Biochemist: The target is a STAS-like domain-containing protein from Bacteroidaceae, possibly just one domain of it, and the binder is a nanobody.

Target sequence: MVTVKIKDVLNGRNYPEGGTMLFSIIKDAMNSNQTVSIDMEDVDSFPTMFMNTSFGSLIDLFGLDTTKQALRFQNIKKAQIERIRKYFNDYKSLID

Starting nanobody: QVQLVESGGGLVQAGGSLRLSCAASGSGGSSQAMGWYRQAPGKQRELVAAITGPKKIEYADSVKGRFTISRDNAKNTVYLQMNSLKPGDTAVYYCNLEGIFEGILIEYWGQGTQVTVSS

Modelled complex:
Amino acid sequence: MVTVKIKDVLNGRNYPEGGTMLFSIIKDAMNSNQTVSIDMEDVDSFPTMFMNTSFGSLIDLFGLDTTKQALRFQNIKKAQIERIRKYFNDYKSLID
Amino acid sequence: QVQLVESGGGLVQAGGSLRLSCAASGSGGSSQAMGWYRQAPGKQRELVAAITGPKKIEYADSVKGRFTISRDNAKNTVYLQMNSLKPGDTAVYYCNLEGIFEGILIEYWGQGTQVTVSS
Repeated sequence: MVTVKIKDVLNGRNYPEGGTMLFSIIKDAMNSNQTVSIDMEDVDSFPTMFMNTSFGSLIDLFGLDTTKQALRFQNIKKAQIERIRKYFNDYKSLID
Repeated sequence: QVQLVESGGGLVQAGGSLRLSCAASGSGGSSQAMGWYRQAPGKQRELVAAITGPKKIEYADSVKGRFTISRDNAKNTVYLQMNSLKPGDTAVYYCNLEGIFEGILIEYWGQGTQVTVSS
């Protein structure tokens, strides 16, 4: 299992840069048959642009179900859970 | 929100036993797997034991036959009975709860409890 802190991914990076870095970290872990624990500690904003360049790119590469099953979230607020759920549901609608 | 509180760690001589407890409070979602991980200094956190379903229990090869995981669903508590302890079992032991909340896998971790096994 690989753990990644989103605040560290975004430190000194804009959302597209952070999203691309997160994509690379998760892609490498998934190619090594590892799950990823995403630590949301001290993360205030989780915009669609960040999710497009990270989760969206992973879904394009591995598919929605495989991506969802590789990810675990910790230190996450209810509002953030709802945004991520909505993102995955909206993405599913786009690829159907 | 889920909070996990571990207890039962401590110092024990090799060959001894400890029983860890982890009480979960709050809502963890619609499906819940509970288990124990451990982390020694400078090492990665590793699975020790997990209950992932009514009849699905996993153990790390290094603890099979010595450790037993159990669960009290009424108390939302998981236990780890650790027998025949070895110095190599020295680590911080973390309780883990994994649930599905609105289709998303959510992980909860306790603060950890130290287990030290002296030779």

Where is the site?

Structural biologist: It spans the target's strand residues S37 and L71 to Q74, helical residues K68, Q69, I81, I84, R85 and F88, and loop residues M1, Q34 and I76. Nanobody numbering here is sequential along the chain. All structures and binding outcomes are computed, not measured.

The binder's CDR3 makes most contacts. Its L105 and E107 form backbone hydrogen bonds with target F73, and its E98 forms a salt bridge with target R72. Framework residues Y37 and W109 rest on target M1.

Biochemist: Is the effect of G99->M, in CDR3, on affinity positive, negative or null?

Structural biologist: Positive, by prediction, so this mutant becomes the running best. Neither residue touches the target consistently, so contacts don't explain the gain. Replacing a flexible glycine may steady the loop.

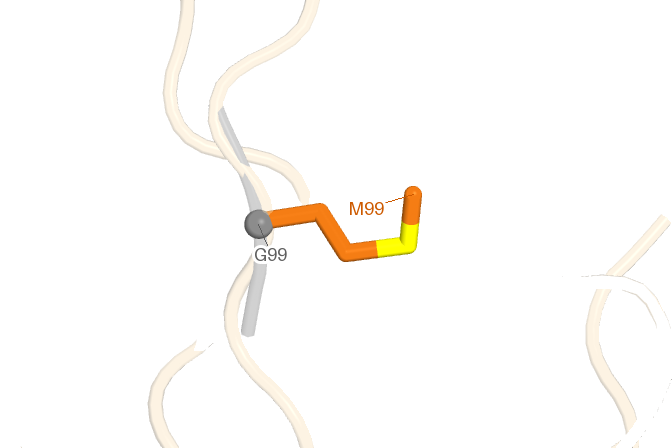
G99->M, with no target residue near enough to draw; close-ups show old side chains in gray, new ones in orange and target residues in blue. Each close-up shows one of several predicted models, with close polar atoms joined by dashes; the text goes by what most predictions agree on, which may be fewer bonds.

Biochemist: Does L105->Y reduce affinity?

Structural biologist: No, predicted affinity seems steady, and leucine stays. Tyrosine keeps the packing against target R72 and the backbone bond to F73. It also reaches target Q69, to no apparent benefit.

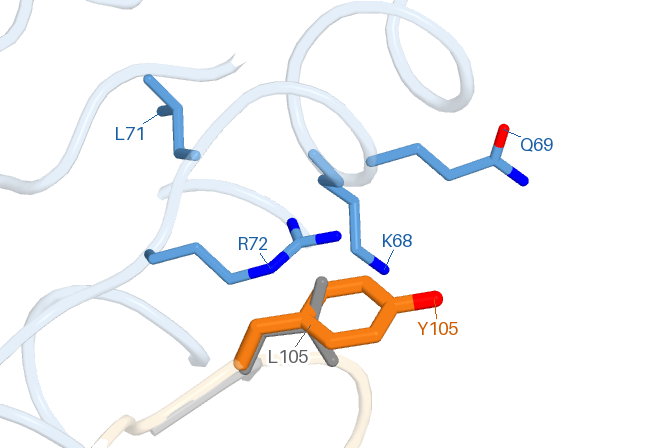
L105->Y beside target K68, Q69, L71 and R72.

Biochemist: Would F101->Y, E102->S, I104->A and L105->R together make the binder better?

Structural biologist: Probably not; it looks far worse, with no reliable bound model. In the running best, binder F101 touches target I81, E102 pairs with R85, and I104 nestles among F73, I81, I84, R85 and F88. Alanine would leave that pocket underfilled, serine cannot form a salt bridge, and arginine brings positive charge near target R72. Any of these could contribute.

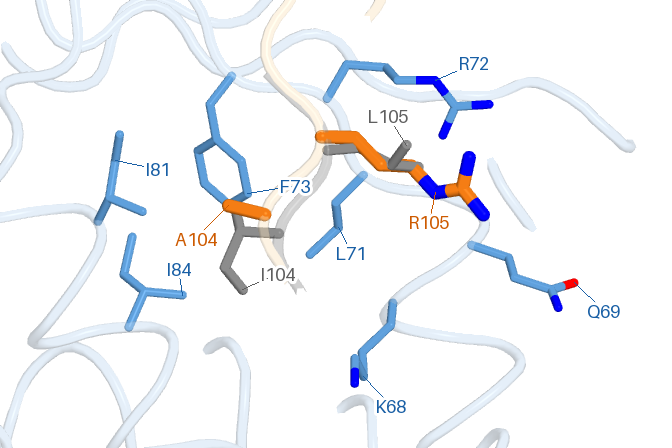
L105->R and I104->A with target K68, Q69, L71, R72, F73, I81 and I84.

Biochemist: True or false: with I104->Y alone, the mutant binds less well than the running best.

Structural biologist: True, it is predicted to bind far less well, and its placement becomes uncertain. Isoleucine fits the largely nonpolar pocket between the target's strand and helix. A bulky ring with a hydroxyl probably fits poorly there.

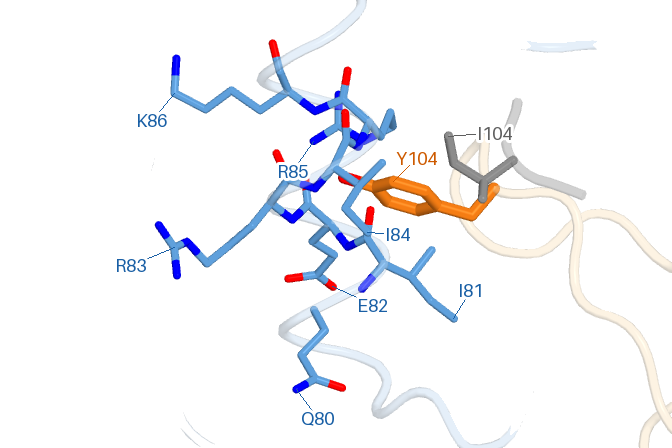
I104->Y, overlaid on the earlier design's pose, with target Q80 through K86.

Biochemist: What does I104->E do to affinity?

Structural biologist: It reduces predicted affinity sharply, again leaving no dependable pose. Although target R85 is nearby, burying a carboxylate beside F73 and F88 would presumably cost too much.

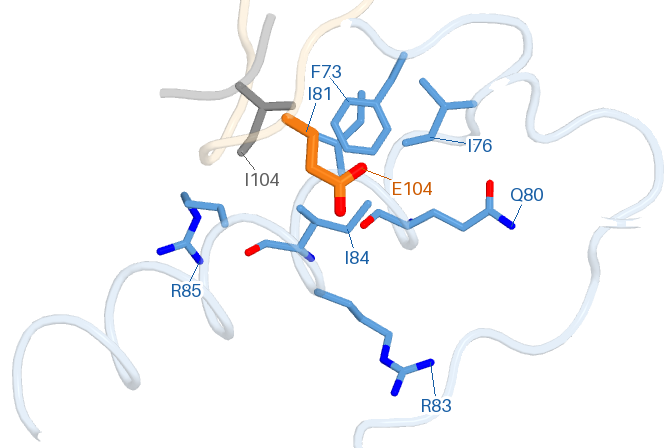
I104->E, overlaid on the earlier design's pose, near target F73, I76, I81, I84 and R85.

Biochemist: Is the effect of L105->I positive, negative or null?

Structural biologist: Positive in the model, and it joins the running best. Both residues lie against target R72 and bond to the F73 backbone. With contacts unchanged, one possible explanation is that beta-branched isoleucine favors the extended shape this backbone pairing needs.

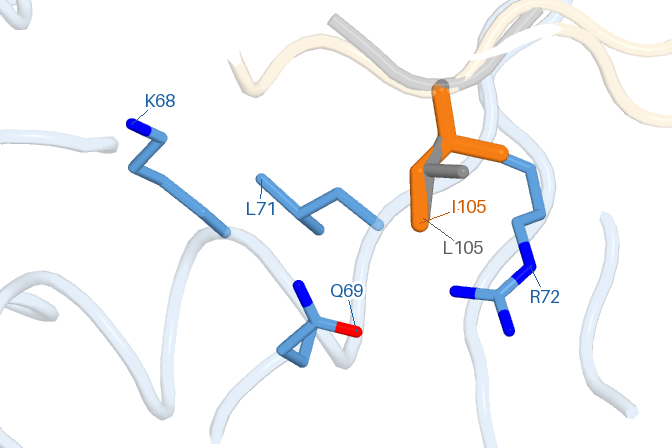
L105->I beside target K68, Q69, L71 and R72.

Biochemist: Do I104->L and E107->Q together reduce affinity?

Structural biologist: No, predicted affinity increases, and both carry forward. In this comparison, isoleucine touches target F73, R85 and F88, while leucine touches F73, I81, I84 and F88. Glutamine keeps glutamate's hydrogen bond to target S37, its packing on R72 and its backbone bond to F73, so those contacts need no negative charge. This mutant cannot apportion the credit.

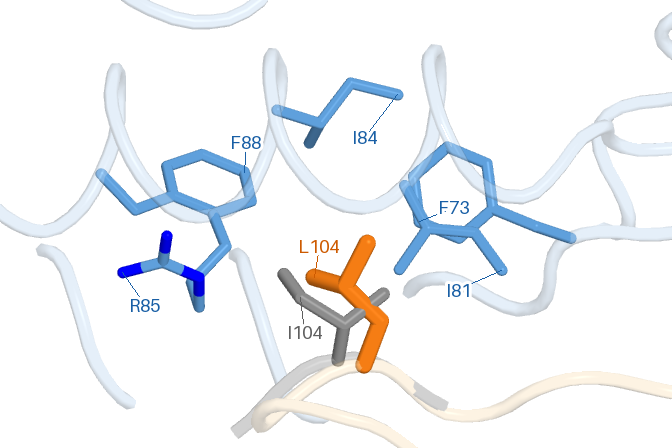
I104->L among target F73, I81, I84, R85 and F88.

Biochemist: Would E98->S with I105->R make the binder better?

Structural biologist: Probably not; predicted binding is worse. Serine loses the salt bridge to target R72, and the new arginine, though it keeps the backbone bond, puts a like charge beside R72. New hydrogen bonds, from binder Y37 to target R72 and binder Q107 to target Q74, apparently don't compensate. Either substitution could be responsible.

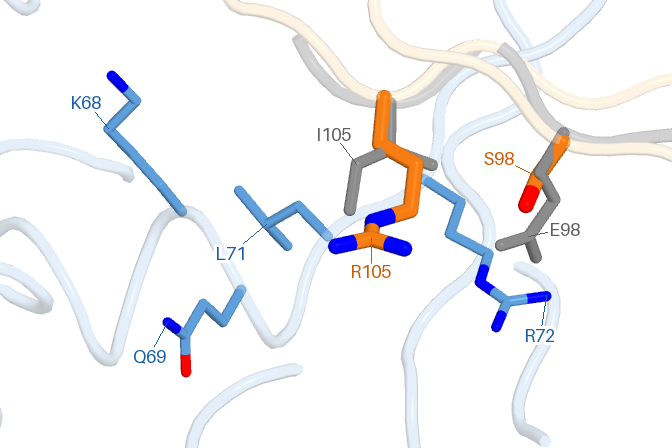
I105->R and E98->S with target K68, Q69, L71 and R72.

Biochemist: True or false: with I106->V, the mutant binds less well than the running best.

Structural biologist: False; it is expected to bind about as well. The shorter valine still touches target I76 but no longer reaches I81, a contact that seems dispensable. Isoleucine stays.

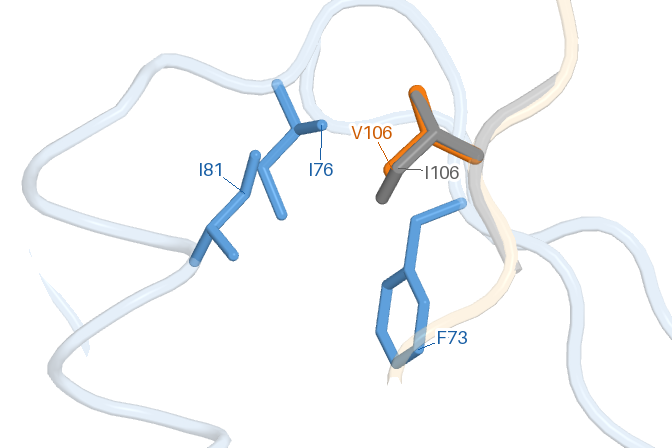
I106->V near target F73, I76 and I81.

Biochemist: What do M34->W, I57->L, F101->V and Q107->S do to affinity?

Structural biologist: Together they reduce it, according to the prediction. Binder positions 34 in CDR1 and 57 in CDR2 have no lasting target contact before or after. Valine rests on target I81, which phenylalanine only grazes. Serine keeps the backbone bond but loses glutamine's contacts with target S37 and R72. That loss is a plausible cause, though tryptophan could also disturb the nanobody's core.

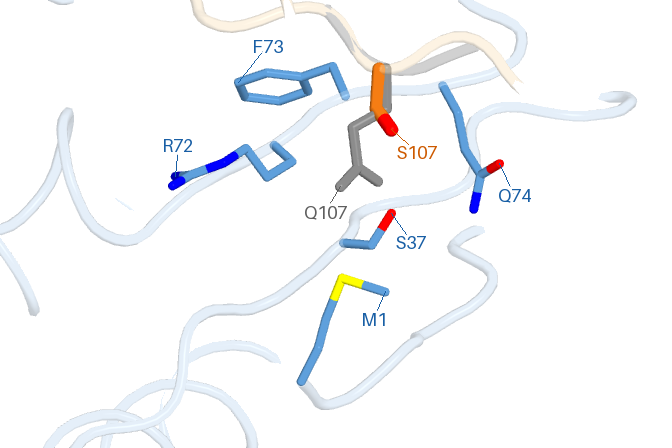
Q107->S with target M1, S37, R72, F73 and Q74.

Biochemist: Is the effect of E102->Y positive, negative or null?

Structural biologist: Essentially null in the prediction, so glutamate stays. It forms a salt bridge with target R85 but also sits near the like-charged E82. Tyrosine gives up both charge interactions and lies against I81, E82 and R85. The loss and the relief may cancel.

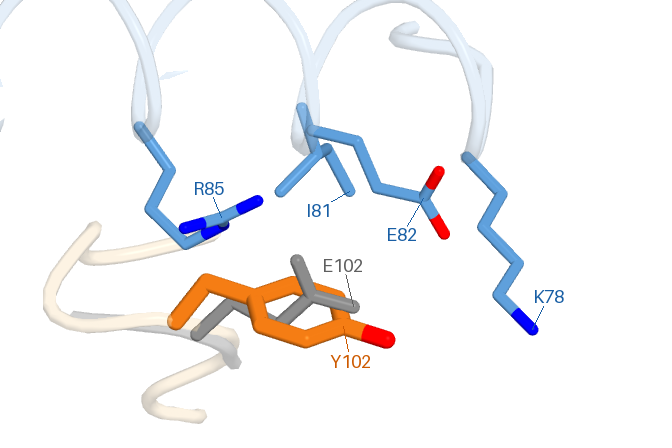
E102->Y near target K78, I81, E82 and R85.

Biochemist: Does L104->Y reduce affinity?

Structural biologist: Yes, predicted affinity decreases, although tyrosine does yield a bound model in this background. It keeps target I81 and F88 and picks up K68 and R85, but loses F73 and I84. That suggests the ring sits toward the pocket's rim instead of filling it.

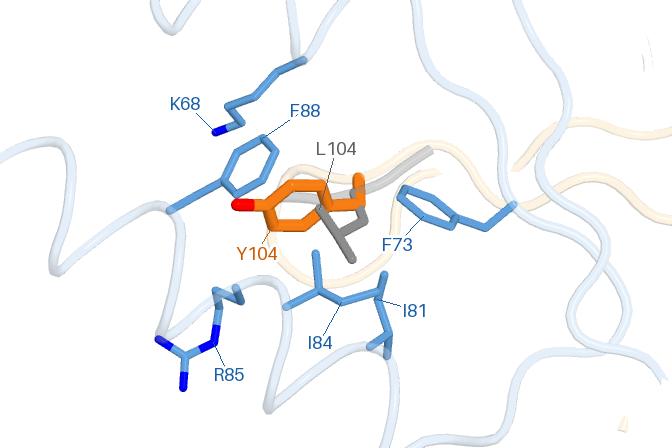
L104->Y with target K68, F73, I81, I84, R85 and F88.

Biochemist: Would G29->R, E58->T, F101->I and E102->G make the binder better?

Structural biologist: Probably, yes; predicted binding improves, and all four enter the running best. Binder positions 29 in CDR1 and 58 in CDR2 stay out of steady contact. Isoleucine settles against target I81 more fully than phenylalanine. Glycine only brushes I81 and R85, shedding both the salt bridge and the repulsion from E82, and it may ease the loop's turn. No single substitution can be credited, but the R85 salt bridge looks expendable.

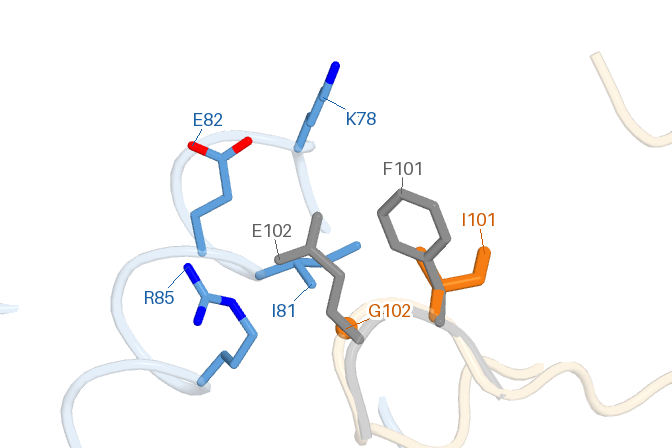
E102->G and F101->I near target K78, I81, E82 and R85.

Biochemist: True or false: with I105->G, the mutant binds less well than the running best.

Structural biologist: True, the model has it binding less well. The backbone bond to target F73 survives, but the packing against R72 goes. Glycine probably also loosens this extended stretch.

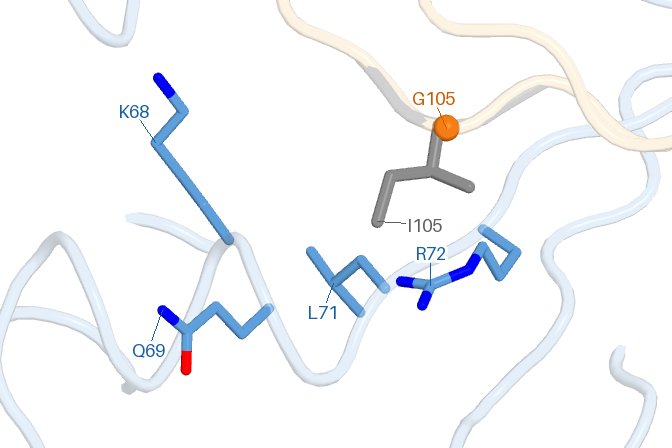
I105->G beside target K68, Q69, L71 and R72.

Biochemist: What does L104->I do to affinity?

Structural biologist: It leaves predicted affinity about the same, and leucine stays. Both isomers contact target F73, I81, I84 and F88. This hints that E107->Q mattered in the earlier paired gain, although the background has since changed.

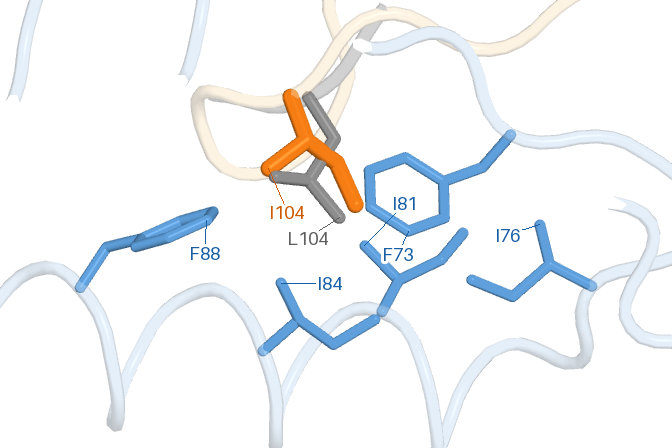
L104->I among target F73, I76, I81, I84 and F88.

Biochemist: In the present running best, is the effect of I106->V positive, negative or null?

Structural biologist: Null again, as computed, so it is not adopted. Valine once more keeps target I76 and lets go of I81. Either branched side chain seems adequate.

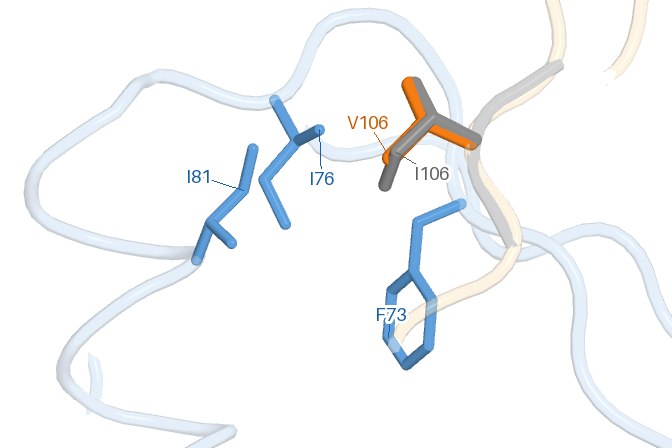
I106->V alongside target F73, I76 and I81.

Biochemist: Do I101->Q, G103->A, L104->Y and Q107->W reduce affinity?

Structural biologist: Yes, predicted affinity falls steeply, and no trustworthy complex emerges. Tyrosine at 104 is already unfavorable alone. In addition, binder 101 turns polar beside target I81, 103 gains a methyl near K68, and a large ring replaces the glutamine that bonds to S37. Their shares can't be separated.

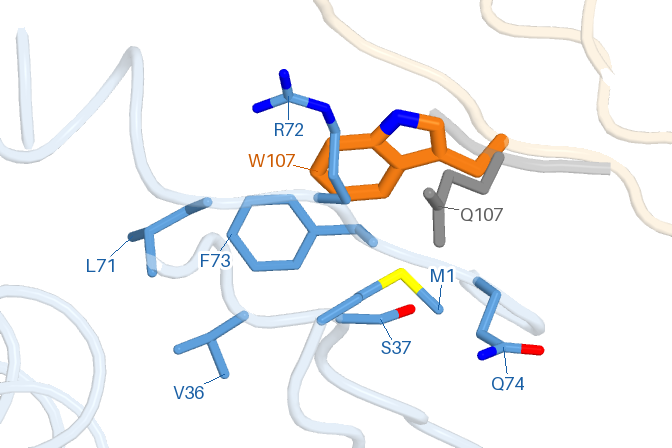
Q107->W, overlaid on the earlier design's pose, with target M1, V36, S37 and L71 through Q74.

Biochemist: Would E98->Q, I101->R, G103->E and Q107->Y make the binder better?

Structural biologist: Probably not; the prediction is far worse, with no clear docking position. The mutant removes the charge that pairs with target R72, puts arginine by nonpolar I81, replaces a loop glycine and changes the partner of S37. So the binder can fail in the model even with L104 intact, though the cause is unresolved.

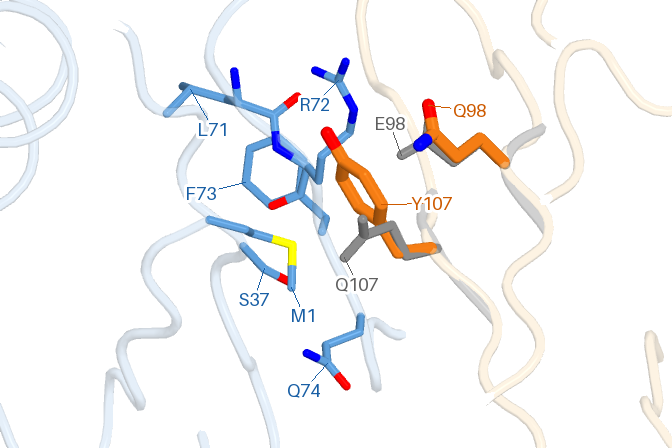
Q107->Y and E98->Q, overlaid on the earlier design's pose, with target M1, S37 and L71 through Q74.

Biochemist: Which design comes out best overall?

Structural biologist: The one carrying G29->R, E58->T, G99->M, F101->I, E102->G, I104->L, L105->I and E107->Q. It is predicted to bind far better than the start, with a confidently modelled interface.

Final nanobody: QVQLVESGGGLVQAGGSLRLSCAASGSGRSSQAMGWYRQAPGKQRELVAAITGPKKITYADSVKGRFTISRDNAKNTVYLQMNSLKPGDTAVYYCNLEMIIGGLIIQYWGQGTQVTVSS

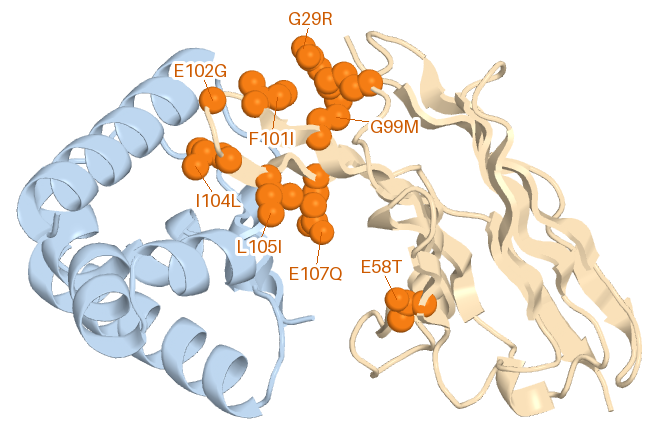
The final complex, with the target in pale blue, the binder in pale orange and side chains that differ from the start as orange spheres.

Biochemist: What does this target want from a binder?

Structural biologist: The predictions favor a CDR3 that pairs its backbone with target F73 through positions 105 and 107, and puts leucine or isoleucine at 104 into the pocket of F73, I81, I84 and F88. Position 105 does best with isoleucine against target R72, and 106 takes isoleucine or valine against I76. Methionine beats glycine at 99, without steady target contact.

With less certainty, because they change only in groups, the predictions favor binder E98 paired with target R72, Q107 bonded to target S37, and I101 on target I81. Position 102 needs no charge. Framework Y37 and W109 cover target M1 but are never varied.

The predictions argue against tyrosine or glutamate at 104 and glycine at 105, and more tentatively against arginine at 105 or a shrunken or aromatic side chain at 107.